The starting design is a 116-residue nanobody that sits against a helix and the adjoining loop of its target, a bacterial protein containing a methylated-DNA-[protein]-cysteine S-methyltransferase DNA binding domain. All structures and binding changes here are computational predictions, not observations.

Target: MSESHPLYQRIYALVRQIPPGKVATYGQIARLVGGCTPRMVGYAMAAVPNGSDVPWQRVINSRGGISPRANPFGELAQRALLEAEGIRFDENGRADLETCAWLGPDLI

Starting design: QLQLVESGGGLVQAGGSMRLSCAASGTISNLVMGWHRQAPGKQRELVAKIGSSVSYYDDSVKGRFTISRDNTKNTVYLQMNSLKVEDTAVYYCAASLYTRPGDIYWGQGTQVTVSS

Predicted structure:
Amino acid sequence: MSESHPLYQRIYALVRQIPPGKVATYGQIARLVGGCTPRMVGYAMAAVPNGSDVPWQRVINSRGGISPRANPFGELAQRALLEAEGIRFDENGRADLETCAWLGPDLI
Amino acid sequence: QLQLVESGGGLVQAGGSMRLSCAASGTISNLVMGWHRQAPGKQRELVAKIGSSVSYYDDSVKGRFTISRDNTKNTVYLQMNSLKVEDTAVYYCAASLYTRPGDIYWGQGTQVTVSS
Repeated sequence: MSESHPLYQRIYALVRQIPPGKVATYGQIARLVGGCTPRMVGYAMAAVPNGSDVPWQRVINSRGGISPRANPFGELAQRALLEAEGIRFDENGRADLETCAWLGPDLI
Repeated sequence: QLQLVESGGGLVQAGGSMRLSCAASGTISNLVMGWHRQAPGKQRELVAKIGSSVSYYDDSVKGRFTISRDNTKNTVYLQMNSLKVEDTAVYYCAASLYTRPGDIYWGQGTQVTVSS
């Protein structure tokens, strides 16, 4: 569990609100959480524990793409999860943010 | 626990073709699958990987190798054409869960030897 990392818990709480078939960018999450950078959001997504309900796959880069990473299977895993949620990628590996971008949390 | 078993390796002349198979002990529809190779004295390197809809190839094999999957048979394939002596290596099947890509399962490997 990541209960000992208060910033990550705030990031995770927000990310859980992203519906299936929608995505947010690292910058969008960072702005909404406050007090963190998009890179710190990325670290938090990579640190999601096995078995967690946090939908880390729904956070992508600002170009609508999935960045390569040191794990050789990571970007294809994320893409497969998003495709199963109904997101489509073009021939350049980019989702259409006009249709699938999350507009942020609903009114409280 | 997921097990991966490679087959189809052996000796082939340069310019020839060979097809590797990797049979999984369970369902592969939720896995990224791939092939790595390790030549003597070198580090293991990614050759090709396949997700649910797209594949990736190392530049050294693009246009010559094709990865494919058959989820109904729990099997992934590597078709290797126009083989070169430098393709000589032990080829390993690898897999990772979409939900936990940092955990990689490995086969035991199959030897491919390309003679000139």

Numbering runs sequentially along each chain, not by an antibody scheme. The target's F73 lies at the center, surrounded by the binder's V32, H36, K49, A94 and S96. In CDR2, K49 pairs with target E75, while S52 and S53 hydrogen-bond to target E83. In CDR3, Y98 covers the target's A77, A80 and L81, and P101 rests against its W56, G74 and A77. Each variant mutates the binder, building on the best design so far, and is compared with that design.

The first variant, S to V at position 52 with G to Y at position 102, is predicted to impair binding severely. Binder S52 bonded to target E83, and G102 grazed target N71. Valine has no hydroxyl and tyrosine needs far more room than glycine, so either could be responsible, but the variant cannot be placed reliably.

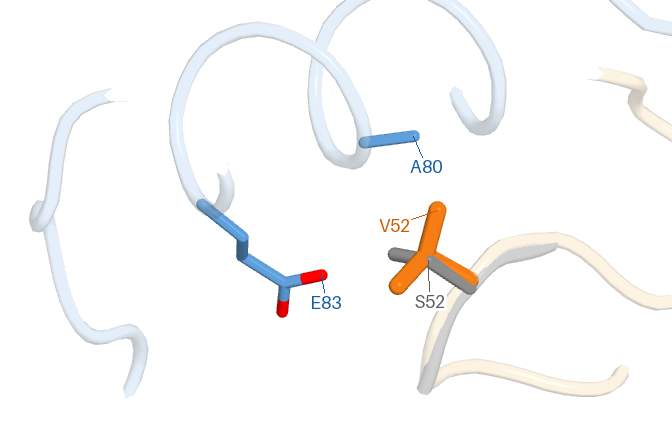
S to V at position 52, overlaid on the earlier pose near target A80 and E83, with the old side chain gray, the new one orange and target residues blue. Dashes in these pictures mark polar contacts in a single prediction; the discussion ignores those that don't recur across predictions.

S to K at position 96 with P to H at position 101 is predicted to impair binding greatly. Binder S96 lay against target F73, and P101 combined nonpolar contacts with a backbone hydrogen bond to target N71. No dependable pose emerges; the larger side chains may not fit where CDR3 approaches so closely.

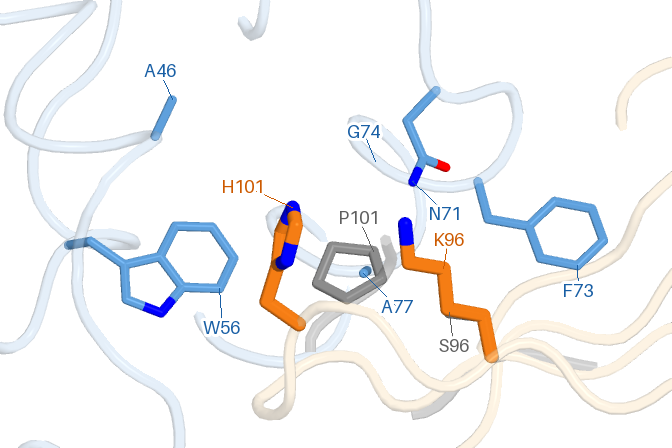
S to K at position 96 and P to H at position 101, overlaid on the earlier pose near target W56, N71 and F73.

S to P at position 29 with Y to V at position 98 is predicted to improve binding, and both mutations carry forward. Binder position 29 makes no lasting contact before or after. V98 retains target A77 and L81 but gives up A80. The contacts do not readily explain the gain, though proline might help by stiffening CDR1.

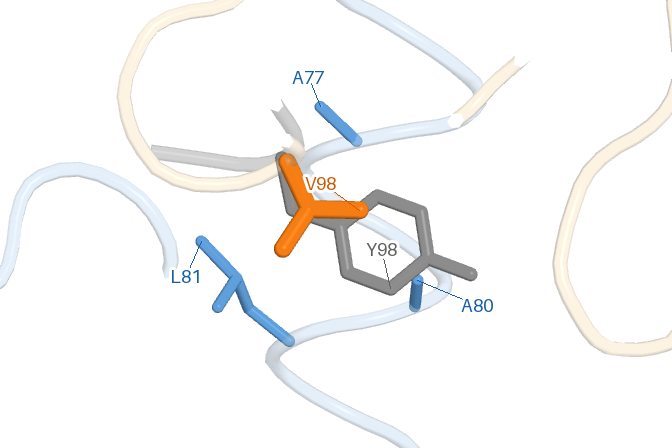
Y to V at position 98, beside target A77, A80 and L81.

With Y to K at position 56 and G to D at position 102, binding is predicted to improve, and this becomes the best design so far. Binder Y56 had no persistent partner, whereas K56 forms a salt bridge with target E75 and leans on L76. Lysine suits this spot, offering both a positive tip and a nonpolar stem. Binder D102 turns a glancing contact with target N71 into a hydrogen bond, so either mutation could contribute.

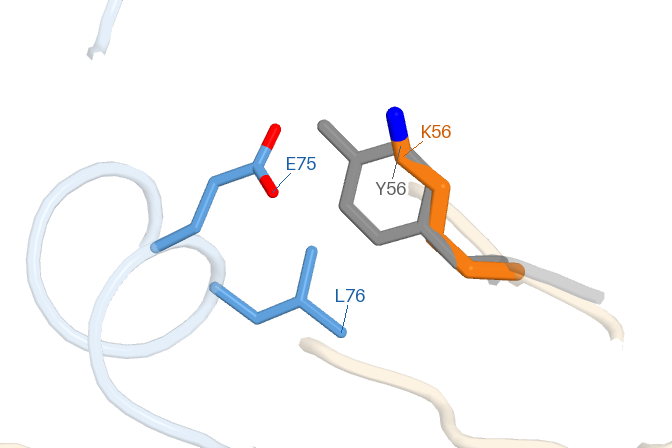
Y to K at position 56, beside target E75 and L76.

V to E at position 32 with V to L at position 98 is predicted to impair binding sharply. Between them, the binder's valines covered target F73, L76, A77, A80 and L81. The new arrangement is uncertain, but burying a glutamate against this nonpolar surface is a plausible cost.

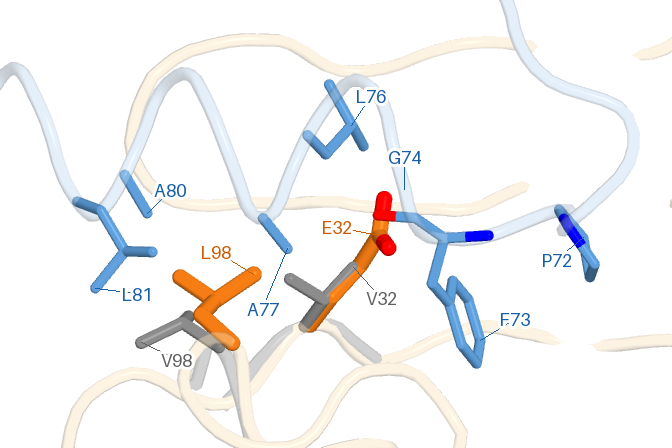
V to E at position 32 and V to L at position 98, overlaid on the earlier pose near target F73, L76, A77 and L81.

Combining V to L at position 32 with G to Y at position 51 is predicted to impair binding heavily. Binder V32 fitted against target F73, L76 and A77, with G51 just brushing L76. The variant finds no convincing placement, which suggests little room for added bulk here, even nonpolar bulk.

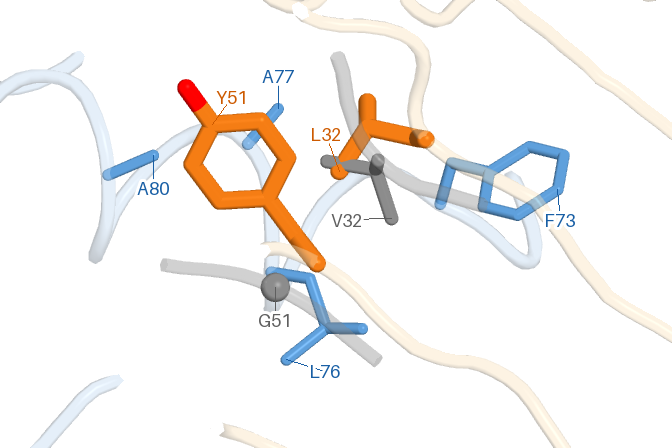
V to L at position 32 and G to Y at position 51, with target F73, L76, A77 and A80.

M to K at position 33 with A to F at position 95 is predicted to impair binding greatly. Both binder positions only skim target F73, before and after. Binder I104 loses target P72 while S96 regains F73, which hardly explains so large a drop. The mutations may instead disturb the nanobody's own core.

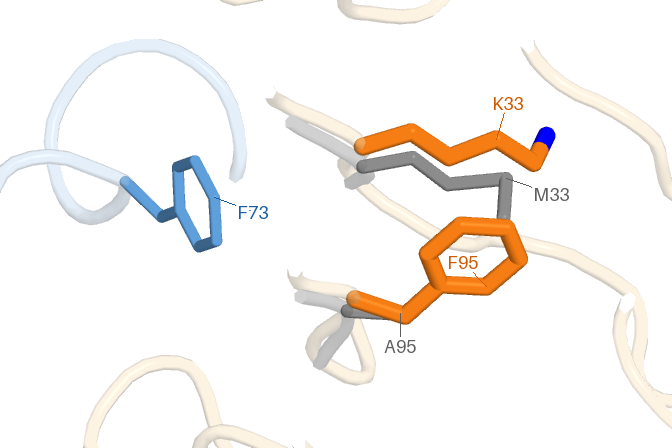
M to K at position 33 and A to F at position 95, near target F73.

V to Y at position 98 with D to N at position 102 is predicted to improve binding, and both are kept. The restored Y98 covers target A77, A80 and L81, as valine did by this stage. Binder position 102 moves its hydrogen bond from target N71 to the backbone of A46. Elsewhere, binder S96 bonds to N71, H36 meets F73 and K49 pairs with E75, so the gain may be spread across the interface.

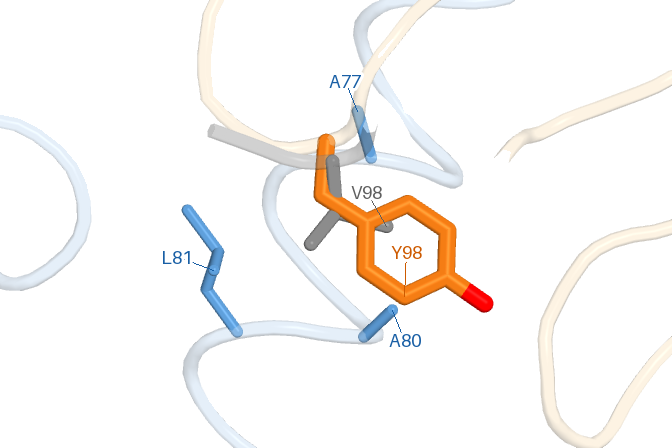
V to Y at position 98, against target A77, A80 and L81.

S to T at position 96 with N to D at position 102 is predicted to improve binding, giving a new best design so far. Binder T96 keeps the hydrogen bond to target N71 and the contact with F73, and its extra methyl may fill space there. Binder D102 exchanges the bond to target A46 for a salt bridge with R69, which neutral asparagine cannot form. The two contributions are not separated.

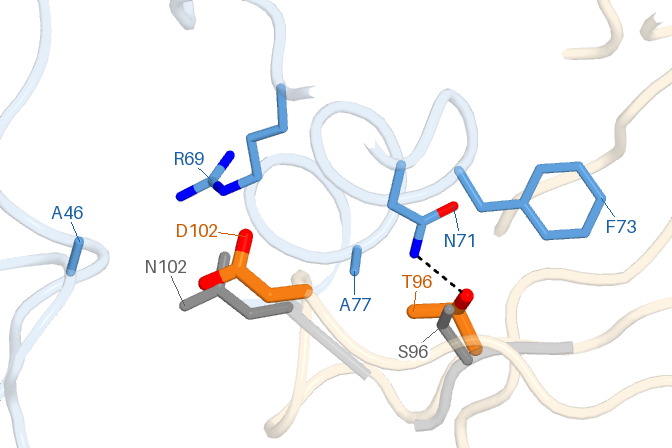
S to T at position 96 and N to D at position 102, with target A46, R69, N71 and F73.

V to P at position 32 with D to R at position 102 is predicted to impair binding severely. Binder P32 keeps valine's partners, though proline may strain CDR1. R102 reaches the target backbone at A46 and V48 but forfeits the salt bridge with R69. The new hydrogen bonds apparently do not cover the combined cost.

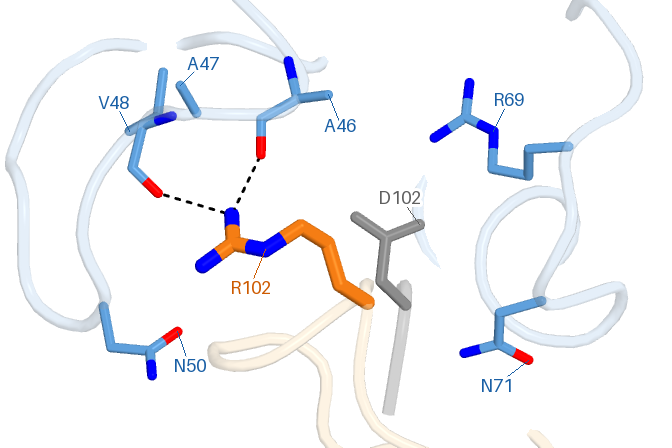
D to R at position 102, near target A46, V48 and R69.

With M to V at position 33 and P to R at position 101, binding is predicted to be impaired. Binder position 33 stays marginal to the interface. R101 retains target W56 and N71 and bonds to the backbone of M45, but brings a positive charge close to target R69. Binder D102 also loses its salt bridge there, making unfavorable electrostatics a likely factor.

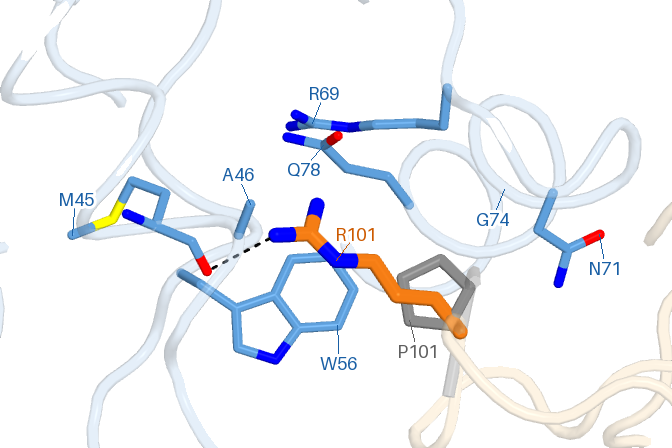
P to R at position 101, near target M45, W56, R69 and N71.

Y to V at position 98 with T to P at position 99 is predicted to impair binding greatly. Binder Y98 covered the target helix, T99 lightly touched target W56 and L81, and no reliable pose remains. Since V98 appeared in earlier improved designs, suspicion falls more on proline reshaping CDR3.

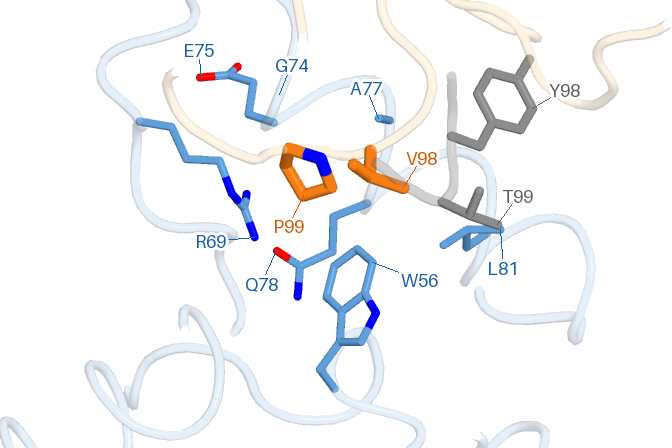
Y to V at position 98 and T to P at position 99, overlaid on the earlier pose near target W56, A77 and L81.

Pairing T to Y at position 96 with I to H at position 104 is predicted to impair binding sharply. Binder T96 and I104 both met target N71, and T96 also bordered F73. The new contacts are unresolved, but a tyrosine ring may be too large for threonine's space.

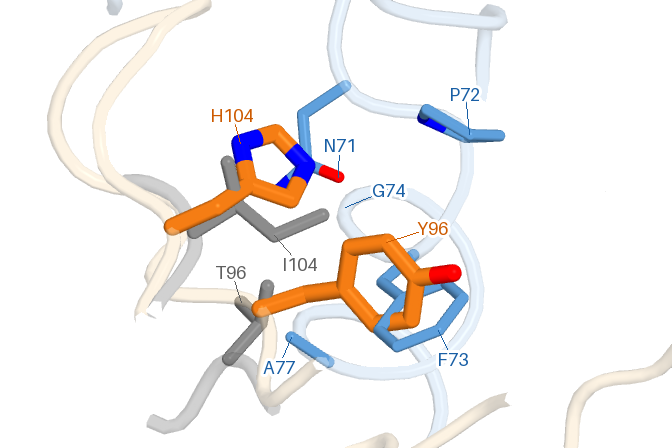
T to Y at position 96 and I to H at position 104, overlaid on the earlier pose near target N71, P72 and F73.

T to E at position 96 with D to L at position 103 is predicted to impair binding heavily. Binder T96 and the backbone of D103 both hydrogen-bonded to target N71. The variant has no trustworthy placement; glutamate may push a charge against target F73, and leucine may alter the loop's shape.

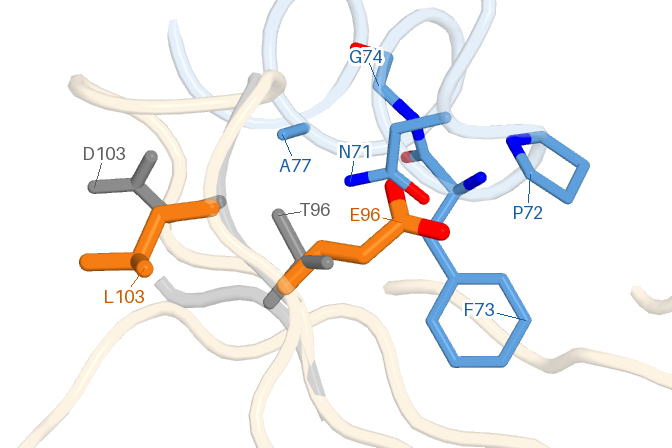
T to E at position 96 and D to L at position 103, overlaid on the earlier pose near target N71 and F73.

For V to P at position 32 with R to I at position 100, binding is predicted to be severely impaired. Binder P32 again holds valine's contacts, while position 100 trades target N50 for A46, V48 and W56. Meanwhile binder L46 loses target F73, and V54 loses L76 and R79, so the new nonpolar contacts may come at the expense of fit elsewhere.

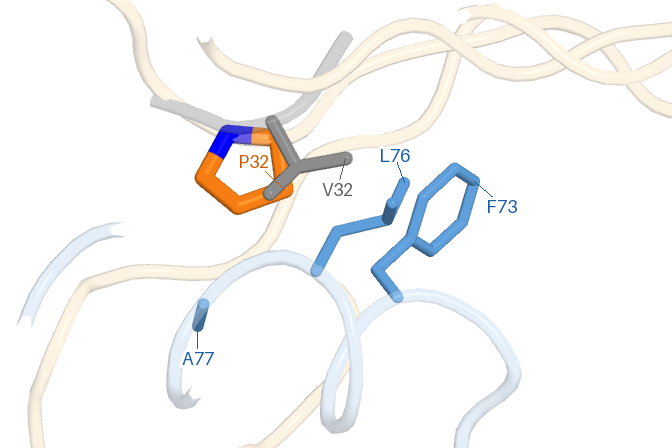
V to P at position 32, against target F73, L76 and A77.

T to A at position 96 with Y to V at position 98 is predicted to impair binding. Binder V98 keeps tyrosine's partners, but A96 lacks the hydrogen bond to target N71 and scarcely reaches F73. Binder H36 and L46 also lose F73, suggesting a looser pocket around that ring.

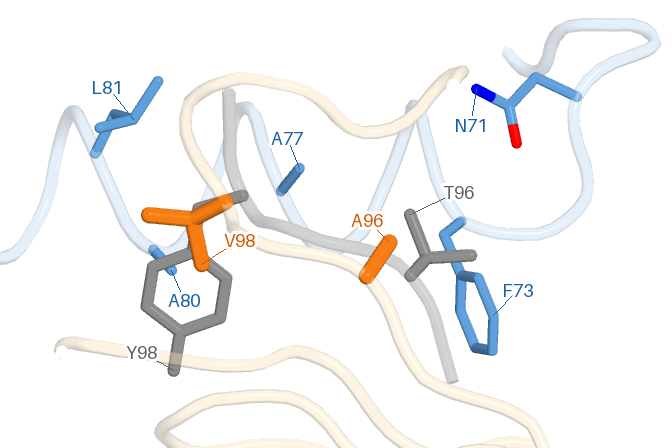
T to A at position 96 and Y to V at position 98, with target N71, F73, A77, A80 and L81.

K to L at position 49 with V to D at position 54 is predicted to impair binding. Binder L49 touches target P72 and F73 but loses L76 and lysine's hydrogen bond to the P72 backbone. Binder D54 keeps valine's partners and adds a salt bridge with target R79, while T96 loses its bond to N71. The lost hydrogen bonds may outweigh the new charge pair.

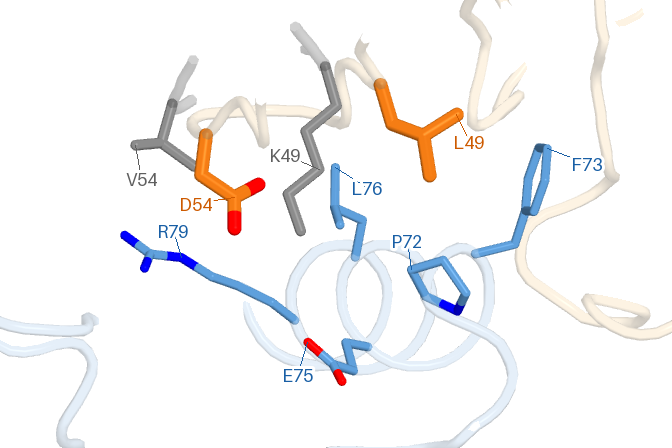
K to L at position 49 and V to D at position 54, with target P72, F73, L76 and R79.

V to P at position 32 with Y to I at position 98 is predicted to impair binding greatly. Binder P32 no longer reaches target F73, I98 misses A77, and V54 slips off L76. Thinner coverage of the helix may contribute, although P32 also accompanies large losses when its contacts survive, hinting at a backbone effect.

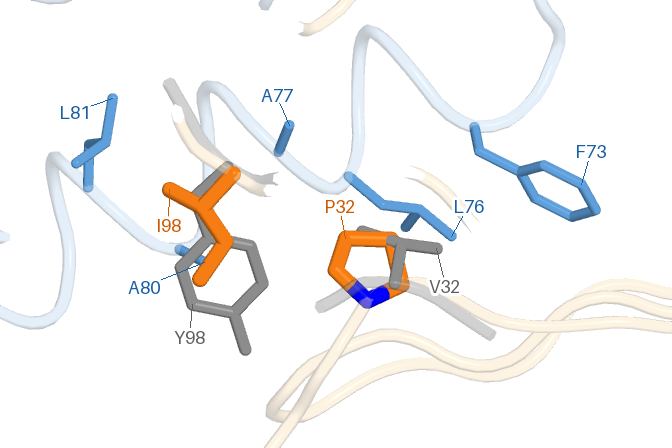
V to P at position 32 and Y to I at position 98, with target F73, L76, A77, A80 and L81.

The best design overall is the variant that introduces T96 and restores D102, and it is predicted to bind far better than the start. Its net mutations are S to P at position 29, Y to K at position 56, S to T at position 96 and G to D at position 102, and its interface is modelled with confidence.

Final design: QLQLVESGGGLVQAGGSMRLSCAASGTIPNLVMGWHRQAPGKQRELVAKIGSSVSKYDDSVKGRFTISRDNTKNTVYLQMNSLKVEDTAVYYCAATLYTRPDDIYWGQGTQVTVSS

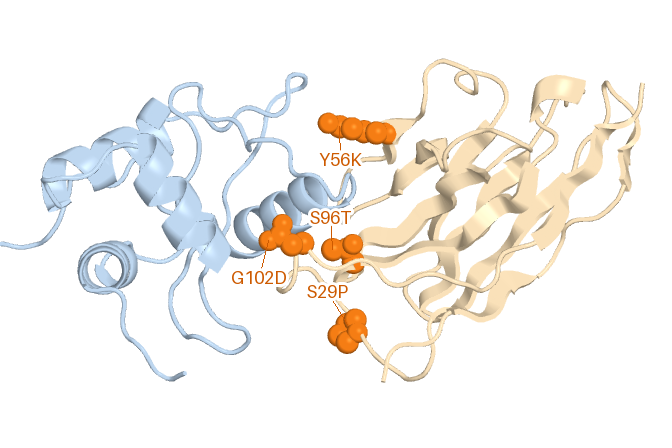
The whole final complex, with the target pale blue, the binder pale orange and side chains that differ from the start as orange spheres.

The predictions favor a binder that encloses target F73, here with V32, H36, L46, K49, A94 and T96, and covers the neighboring nonpolar helix face. They favor compact valine at binder position 32, a small hydroxyl-bearing side chain at 96, and tyrosine at 98, although valine is tolerated there in some settings. Polar partners surround this center: binder K49 for the target's P72 backbone, S52 and S53 for its E83, and D102 for its R69. Binder P101 rests on target W56 and joins T96 and the D103 backbone in bonding to target N71. P29 and K56 arrive in favorable variants but make no steady contact in the final model.

Because the mutations come in pairs, the things to avoid are inferences. The predictions disfavor bulk or charge at binder positions 32 and 96, proline at 32 or 99, arginine at 101 or 102 near target R69, and drastic changes at positions such as 33 and 95 that probably support the fold.